Researcher: The target is a DUF2314 domain-containing protein from Sphingomonadales, or possibly one domain of it: MKRAHLALAFALALTALPLSAAPQDTRQRDDIAPLSIDKDDRAMNAARAEARRTLPAFLALLANPPEGTGGYAIKFPLEGWEHIWVNELEIDGKVIVGQLANYPEQDGYEIGQSVRVPISQITDWGYRSAKGVMQGHFTTRVLLTRIAPADAAQIRDDMGWSE

The starting design is a 69-residue minibinder: MKEELKEAAEQVKRYGKYVKKTKLVEQMEEFVKEVEENIDEFTEEELEIALATLKEFSKILIMRYLNNS

Co-folded model of the target and the binder:
């Protein structure tokens, strides 16, 4: 088996994902069920609560971005369980239209696919300031405490969070 | 370039432990093994492709970790 063929074939295979339509009748409502609450994870629940508390300020920035800012993104539970980032955001009333920013785990979705996210389902947000520092990412900050310190430090540095 | 490739391979292996072991993650691990076993036989072009691929794998893996909560 030739190593060069394996490497090239694998790189090419990452570009093909199936596309599907998902029903939206129950996923856009959260009147009865709280947004992504995990009773056993107090730190993540607090992070999501802070993201929601500050979300109006983020949306105001998104609507009129200051010069030099960028990378506006939100996080939501795709199909109610797959938390995923969405970029290329546009506000459309009570929903945000954007594109999946990461490779989805679920069949029937692909990176770059257009999605409509009810604002009520947003669990985190982020954008880079004019100095390149990542703002928000409240759930990310918690998740970084749960991996090897050297790996977390590298990601914090990429976010501009190192001193 | 071989040192960078070894470091990138180690990063994929570490990041792979942070996420659920899906079929995609298993395929990434098999690719890492292939790179490690054949690193001394790669041409310069093959080293470049492997390095770029491993860096993309780490990006996918860490974003899956940071997403799935």
């Amino acid at each position: 088996m030739k190593r060069a063929h394996l490497a090239l074939a694998f790189a090419l295979a990452l570009t093909a994902l199936p596309l599907s339509a998902a029903p939206q009748d129950t996923r856009q409502r959260d009147d009865i069920a709280p947004l992504s609450i995990d009773k056993d994870d107090r730190a993540m629940n607090a992070a999501r609560a802070e993201a929601r508390r500050t979300l109006p300020a983020f949306l105001a920035l998104l609507a009129n971005p200051p010069e030099g800012t960028g990378g506006y993104a939100i996080k939501f539970p795709l199909e109610g369980w797959e938390h995923i980032w969405v970029n290329e955001l546009e506000i459309d009333g009570k929903v945000i239209v954007g594109q999946l920013a990461n490779y989805p785990e679920q069949d029937g979705y692909e990176i770059g696919q257009s999605v409509r996210v009810p604002i009520s389902q947003i669990t985190d947000w982020g954008y880079r300031s004019a100095k390149g520092v990542m703002q928000g990412h409240f759930t990310t900050r918690v998740l970084l405490t749960r991996i090897a310190p050297a790996d977390a430090a590298q990601i914090r540095d990429d976010m501009g969070w190192s001193e | 370039m071989k040192e960078e490739l070894k470091e990138a391979a180690e990063q994929v292996k570490r990041y792979g432990k942070y996420v659920k072991k899906t079929k995609l993650v298993e395929q990434m691990e098999e690719f890492v093994k292939e790179v490690e076993e054949n690193i001394d036989e790669f041409t310069e072009e093959e080293l470049e492709i492997a390095l770029a691929t491993l860096k993309e794998f780490s990006k996918i893996l860490i974003m899956r970790y940071l997403n799935n909560s």

Where does it sit?

Modeller: Its three helices and C-terminal tail meet several parts of the target: the N-terminal helix around R3 and F10, strand residues K75 and I84, the N102 to E105 loop, and the stretch from T140 to I155. All structures and binding effects here are model predictions, not experimental findings. Each step is compared with the incumbent, the best design so far.

Researcher: The first step is M63D, in binder helix 3, where methionine grazes target N102. What happens?

Modeller: It ranks lower. The aspartate finds no steady partner, the pose shifts, and binder Y18 loses its hydrogen bond to target D151. The cost may lie in that rearrangement.

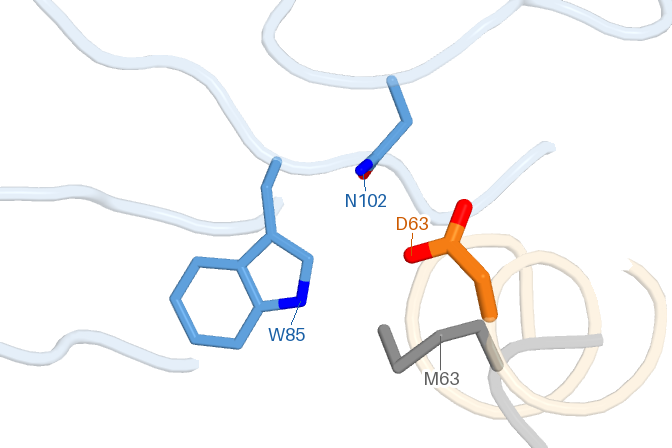
M63D beside target W85 and N102, with the old side chain gray, the new one orange and target residues blue. These views use one predicted model apiece and draw its polar contacts as dashes; the text follows the consensus of the predictions, so the two can differ.

Researcher: What about Y18V, E41W and E46W? In helix 1, Y18 packs on target I147 and hydrogen-bonds to D151 and the A148 backbone. E41, in helix 2, has no steady contact, while E46, in helix 3, forms a salt bridge with target R3.

Modeller: Predicted binding is weaker. In a shifted pose, V18 meets target I32, W46 meets A7, and the W41 backbone bonds to R3. Losing the tyrosine hydroxyl and the charge pair could both matter.

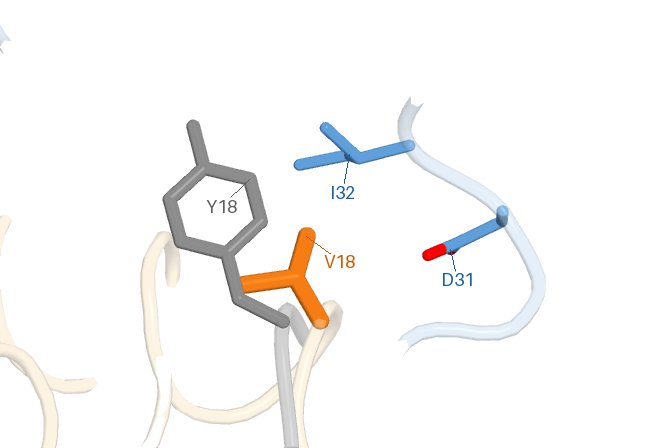
Y18V near target D31 and I32, with the old binder laid onto the new pose.

Researcher: Next come F31Y, F42T and M63L. F31, in helix 2, rests on target A7 and F10, loop residue F42 has no lasting contact, and M63 brushes target N102.

Modeller: The modelled interface deteriorates. Y31 moves to target A9, while T42 and L63 have no steady partners. Binder R14 and Y18 lose their bonds to target D151. A hydroxyl may suit the nonpolar patch poorly, but F31Y is not tested alone.

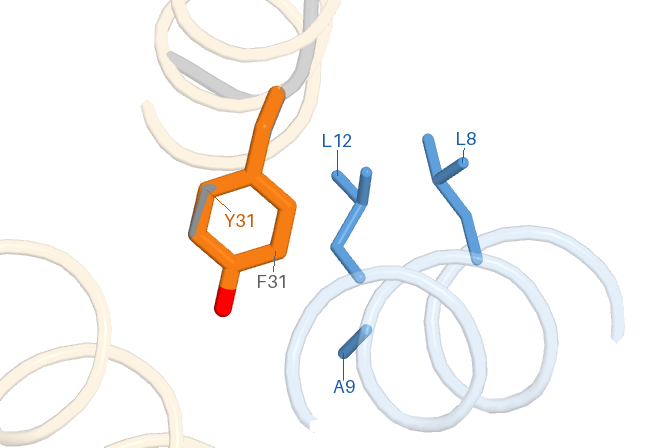
F31Y near target L8, A9 and L12, with the old binder laid onto the new pose.

Researcher: And Y18I, N38S and N67R? Y18 holds target I147, A148 and D151, and N38, in helix 2, touches target R3. N67, in helix 3, packs on target I84 and hydrogen-bonds to K75, W85 and N102.

Modeller: This ranks far lower, with no reliable placement of the binder. Isoleucine cannot make the tyrosine's side-chain hydrogen bonds, and arginine may be too long for the asparagine's niche. Their effects cannot be separated.

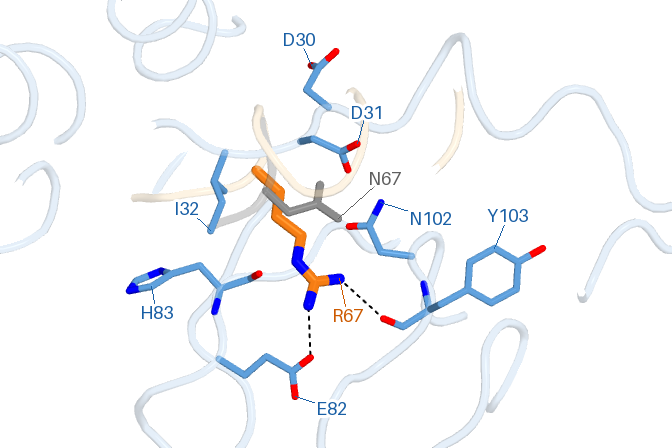
N67R with target residues including H83, N102 and Y103.

Researcher: How does Y65L fare? This helix 3 tyrosine packs on target L143 and I147 and hydrogen-bonds to the L143 backbone.

Modeller: It is predicted to bind much more weakly, and the pose becomes uncertain. Leucine remains hydrophobic but lacks the ring and hydroxyl, suggesting that this position needs more than nonpolar character.

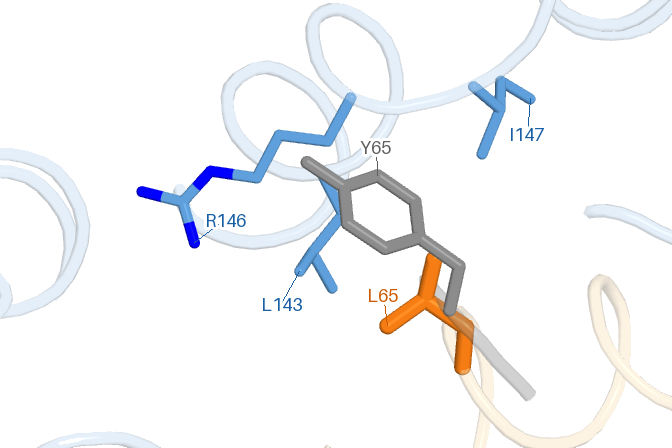
Y65L beside target L143, R146 and I147.

Researcher: Its neighbour L66 lies against target T140 and L143, with its backbone bonded to K75. What does L66N do?

Modeller: It is predicted to impair binding severely, leaving no trustworthy pose. Asparagine is similar in size but polar, so it probably pays for burial against the target's leucine.

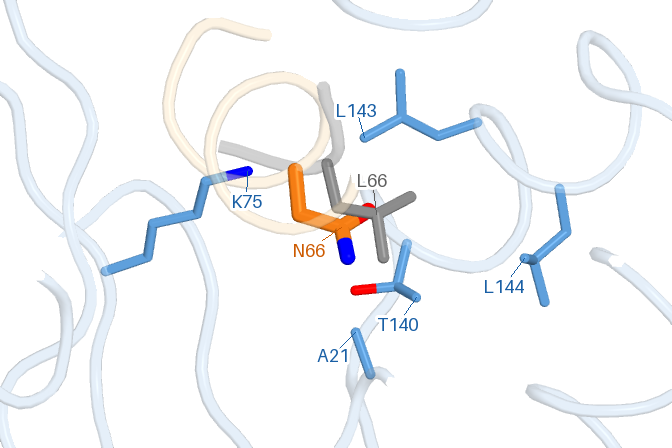
L66N with target K75, T140, L143 and L144.

Researcher: Consider F31W, E34V and F57L. F31 covers target A7 and F10, E34 in the same helix skims target R3, and F57, in helix 3, packs on target L14.

Modeller: Predicted binding is far weaker, and no convincing arrangement emerges. Enlarging one ring while removing another may spoil the fit to the target's N-terminal helix, though E34V could contribute too.

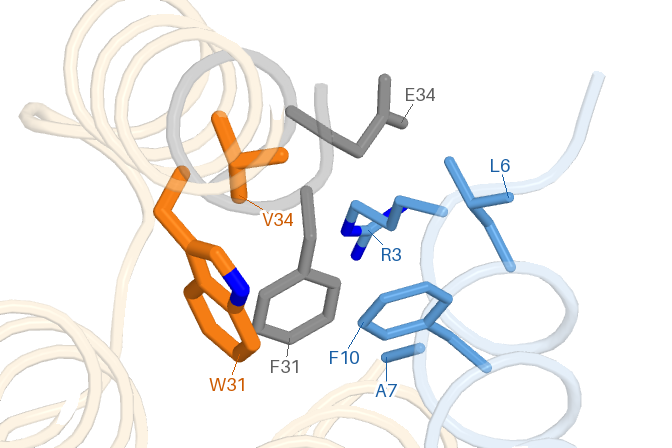
F31W and E34V near target R3, L6, A7 and F10, with the variant laid onto the earlier pose.

Researcher: T53, in helix 3, only lightly contacts target A11. What of T53V?

Modeller: The design ranks much lower and has no dependable pose. The substitution merely exchanges a hydroxyl for a methyl, and the contacts do not explain so large an effect.

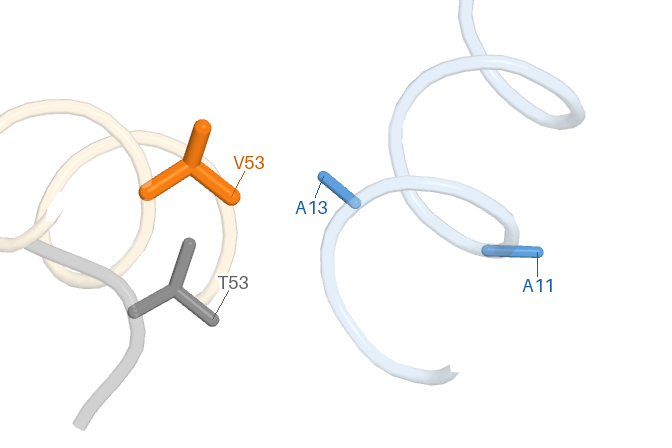
T53V near target A11 and A13.

Researcher: R14, in helix 1, forms a salt bridge with target D151. How does R14Y compare?

Modeller: The modelled interface deteriorates sharply, and the binder's position is unresolved. Tyrosine has no positive charge to offer the aspartate, which suggests the salt bridge helps hold this helix in place.

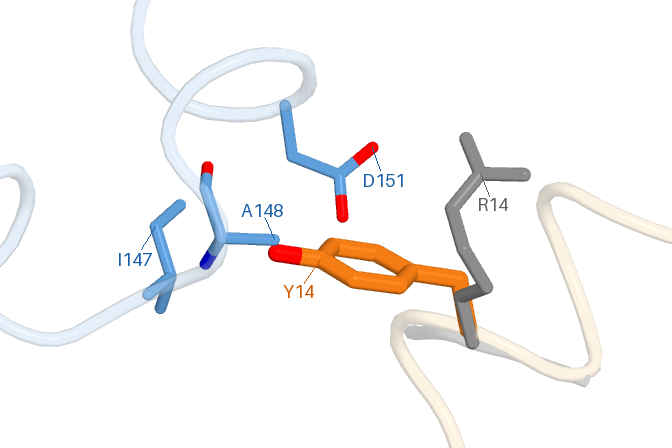
R14Y by target I147, A148 and D151, with the variant laid onto the earlier pose.

Researcher: Now take Y15F, I62K and M63D. Y15, in helix 1, packs on target D151. In helix 3, I62 packs on target I155 and M63 grazes N102.

Modeller: This is predicted to bind much more tightly and becomes the incumbent, with all three substitutions carried forward. The pose shifts: F15 packs on target D151 and I155, K62 hydrogen-bonds to Q154, and D63 packs on N102. Binder N67 also reaches target H83, and E46 reaches L6. Plausibly phenylalanine takes over the nonpolar contact with I155 while lysine supplies a polar one. No single substitution earns the credit, and since M63D alone ranks lower, its effect may depend on context.

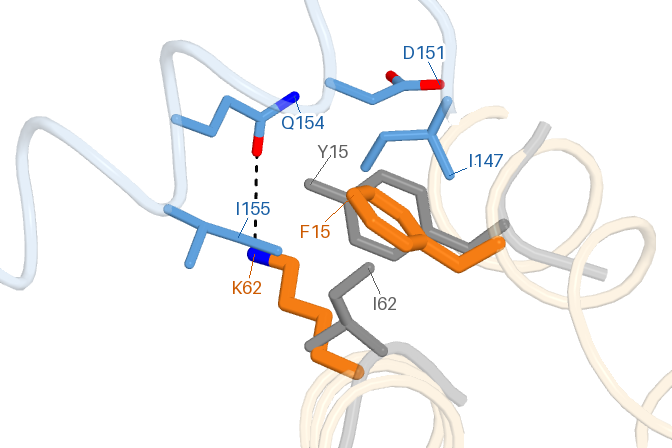
Y15F and I62K with target I147, D151, Q154 and I155.

Researcher: On that incumbent, what about F42E, L66Q and S69L? F42 now touches target L6, and L66 contacts target T140 and K75. The terminal S69 hydrogen-bonds to target R48 and packs on H83.

Modeller: It ranks far lower, without a credible pose. L66Q again makes that position polar, echoing L66N, but a charge beside target L6 or extra bulk at the tail could also hurt.

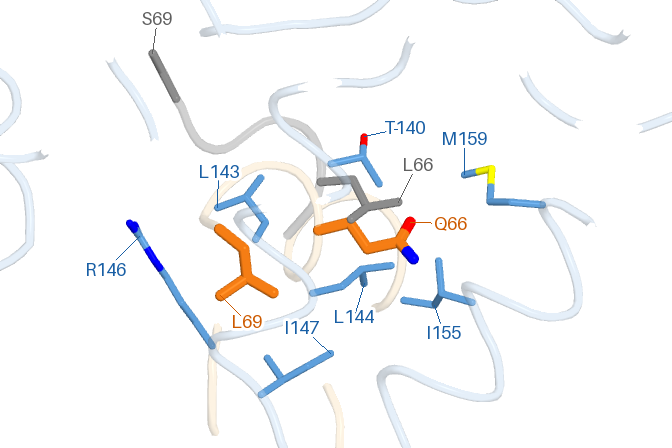
S69L and L66Q with target residues including T140, L143 and I147, with the variant laid onto the earlier pose.

Researcher: And F15P, F42V and R64Q? F15 sits on target D151 and I155, and F42 on L6. R64, in helix 3, packs on target E105 and bonds to the P104 backbone.

Modeller: Predicted binding is much weaker, and the binder cannot be placed with confidence. Proline removes the ring's packing and probably disturbs helix 1, while glutamine gives up a positive charge near the target's glutamate. Any of the three may contribute.

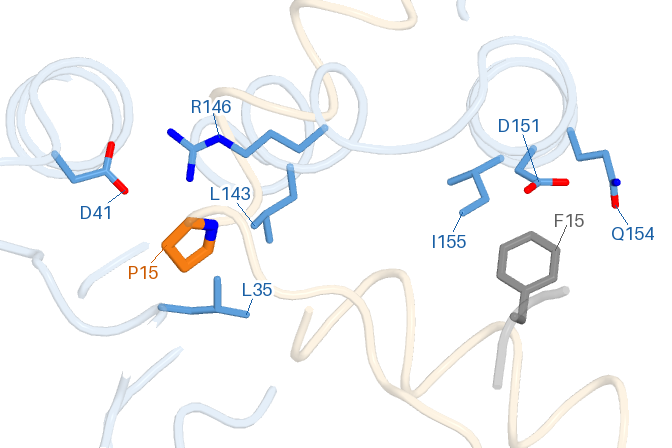
F15P near target D151, Q154 and I155, with the variant laid onto the earlier pose.

Researcher: What does S69G do alone, given the serine's contacts with target R48 and H83?

Modeller: The modelled interface improves, and this becomes the incumbent. G69 bonds to target R48 through its backbone, although binder E46 loses its contact with target L6. Glycine's flexibility may let the chain end settle more comfortably.

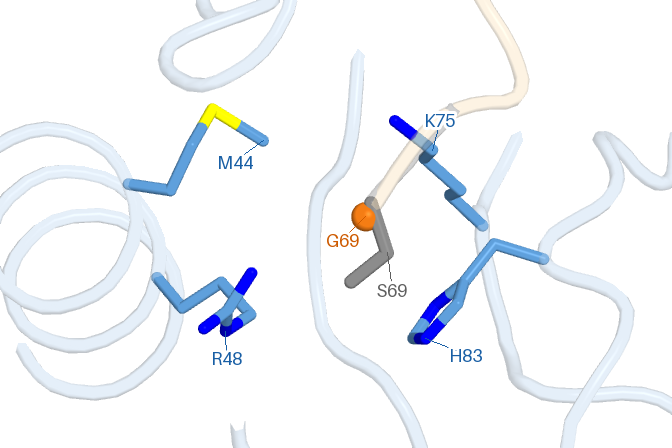
S69G among target M44, R48, K75 and H83.

Researcher: Next are F15L, K62L and G69I. F15 packs on target D151 and I155, K62 now just brushes Q154 and I155, and G69 bonds to R48.

Modeller: Together they are predicted to impair binding greatly. The pose moves, leaving L15 in faint contact with target D151 and L62 with I147. I69 packs on target M44 and L143 and bonds to K75 through its backbone, but binder Y18 loses its hydrogen bonds to target A148 and D151. The tail's new packing apparently cannot offset the changes along helix 1.

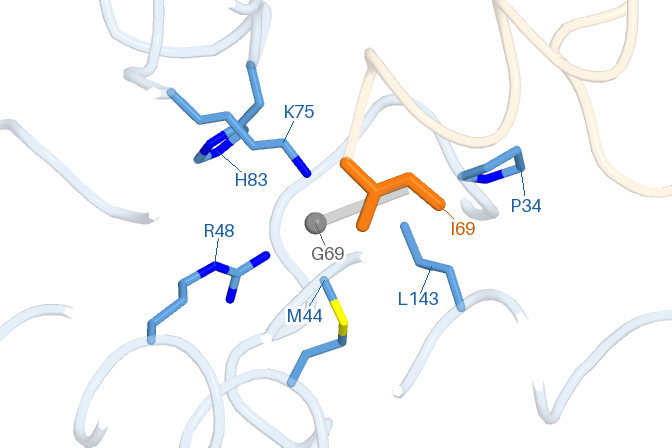
G69I with target residues including M44, K75 and L143.

Researcher: G16, in helix 1, makes no steady target contact. What about G16A?

Modeller: The ranking is essentially unchanged, so the incumbent keeps glycine. Alanine has no steady partner either, and its greater helix preference brings no evident gain.

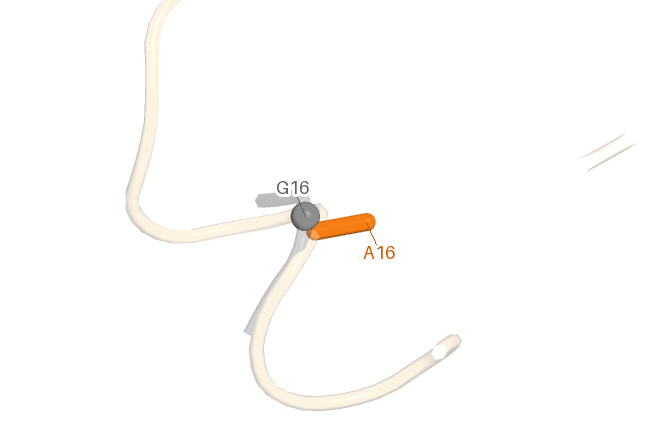
G16A, with no target residue close enough to be drawn.

Researcher: How about Y65L, N67Q and G69L? Y65 holds target L143 and I147, N67 packs on H83 and I84 and hydrogen-bonds to N102, and G69 bonds to R48.

Modeller: This is predicted to bind far more weakly. In a shifted pose, L65 packs on target L35 and I147, Q67 on I84 and N102, and L69 on L35, I37 and L143. None keeps its predecessor's hydrogen bond, and binder N68 loses its bond to target K75. Nonpolar contacts seem a poor replacement here, consistent with Y65L alone.

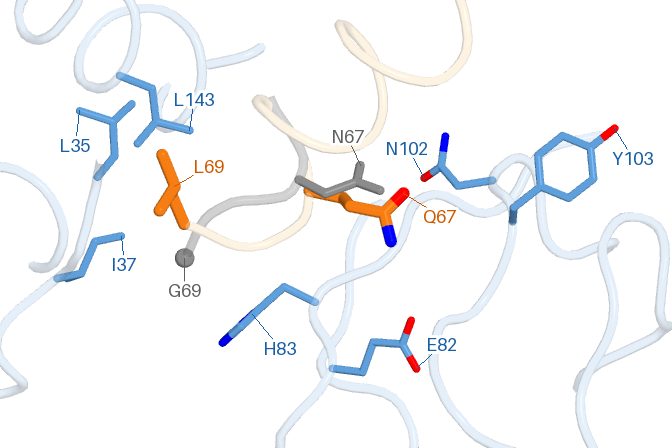
N67Q and G69L with target residues including L35, I37, H83, N102 and L143.

Researcher: Which design comes out best overall?

Modeller: The one carrying Y15F, I62K, M63D and S69G, which ranks far higher than the start and has a confidently predicted interface: MKEELKEAAEQVKRFGKYVKKTKLVEQMEEFVKEVEENIDEFTEEELEIALATLKEFSKILKDRYLNNG

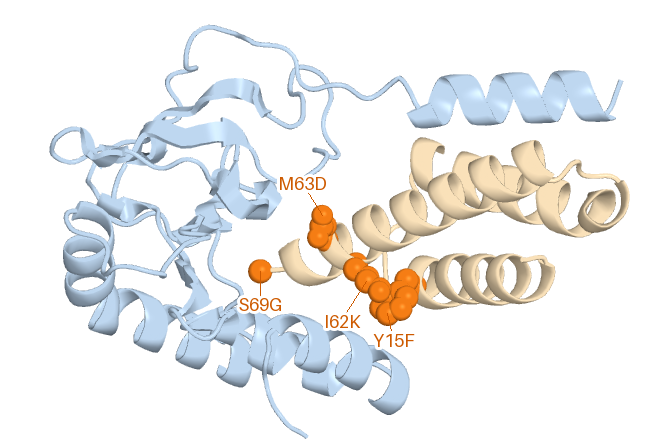
The final complex, with the target pale blue, the binder pale orange and side chains differing from the start as orange spheres.

Researcher: What does this target want from a binder?

Modeller: The predictions favor positive R14 against target D151, aromatic F15 over target I155, and Y18 packing and hydrogen-bonding around target I147 to D151. At the other end, they favor Y65 with its ring and hydroxyl against target L143, hydrophobic L66 by target T140, compact polar N67 at target N102, and a terminal glycine bonding to target R48. Binder F31 on target L6 and F10, and acidic E46 opposite target R3, hold the N-terminal helix.

The evidence is most direct for positions 14, 65, 66 and 69, which have single substitutions. K62 and D63 are supported only together with F15. The predictions argue against making position 66 polar, trading R14 or Y65 for tyrosine or leucine respectively, or replacing T53 with valine. Bulky residues at 69 and proline at 15 also look best avoided, though they appear only in combinations.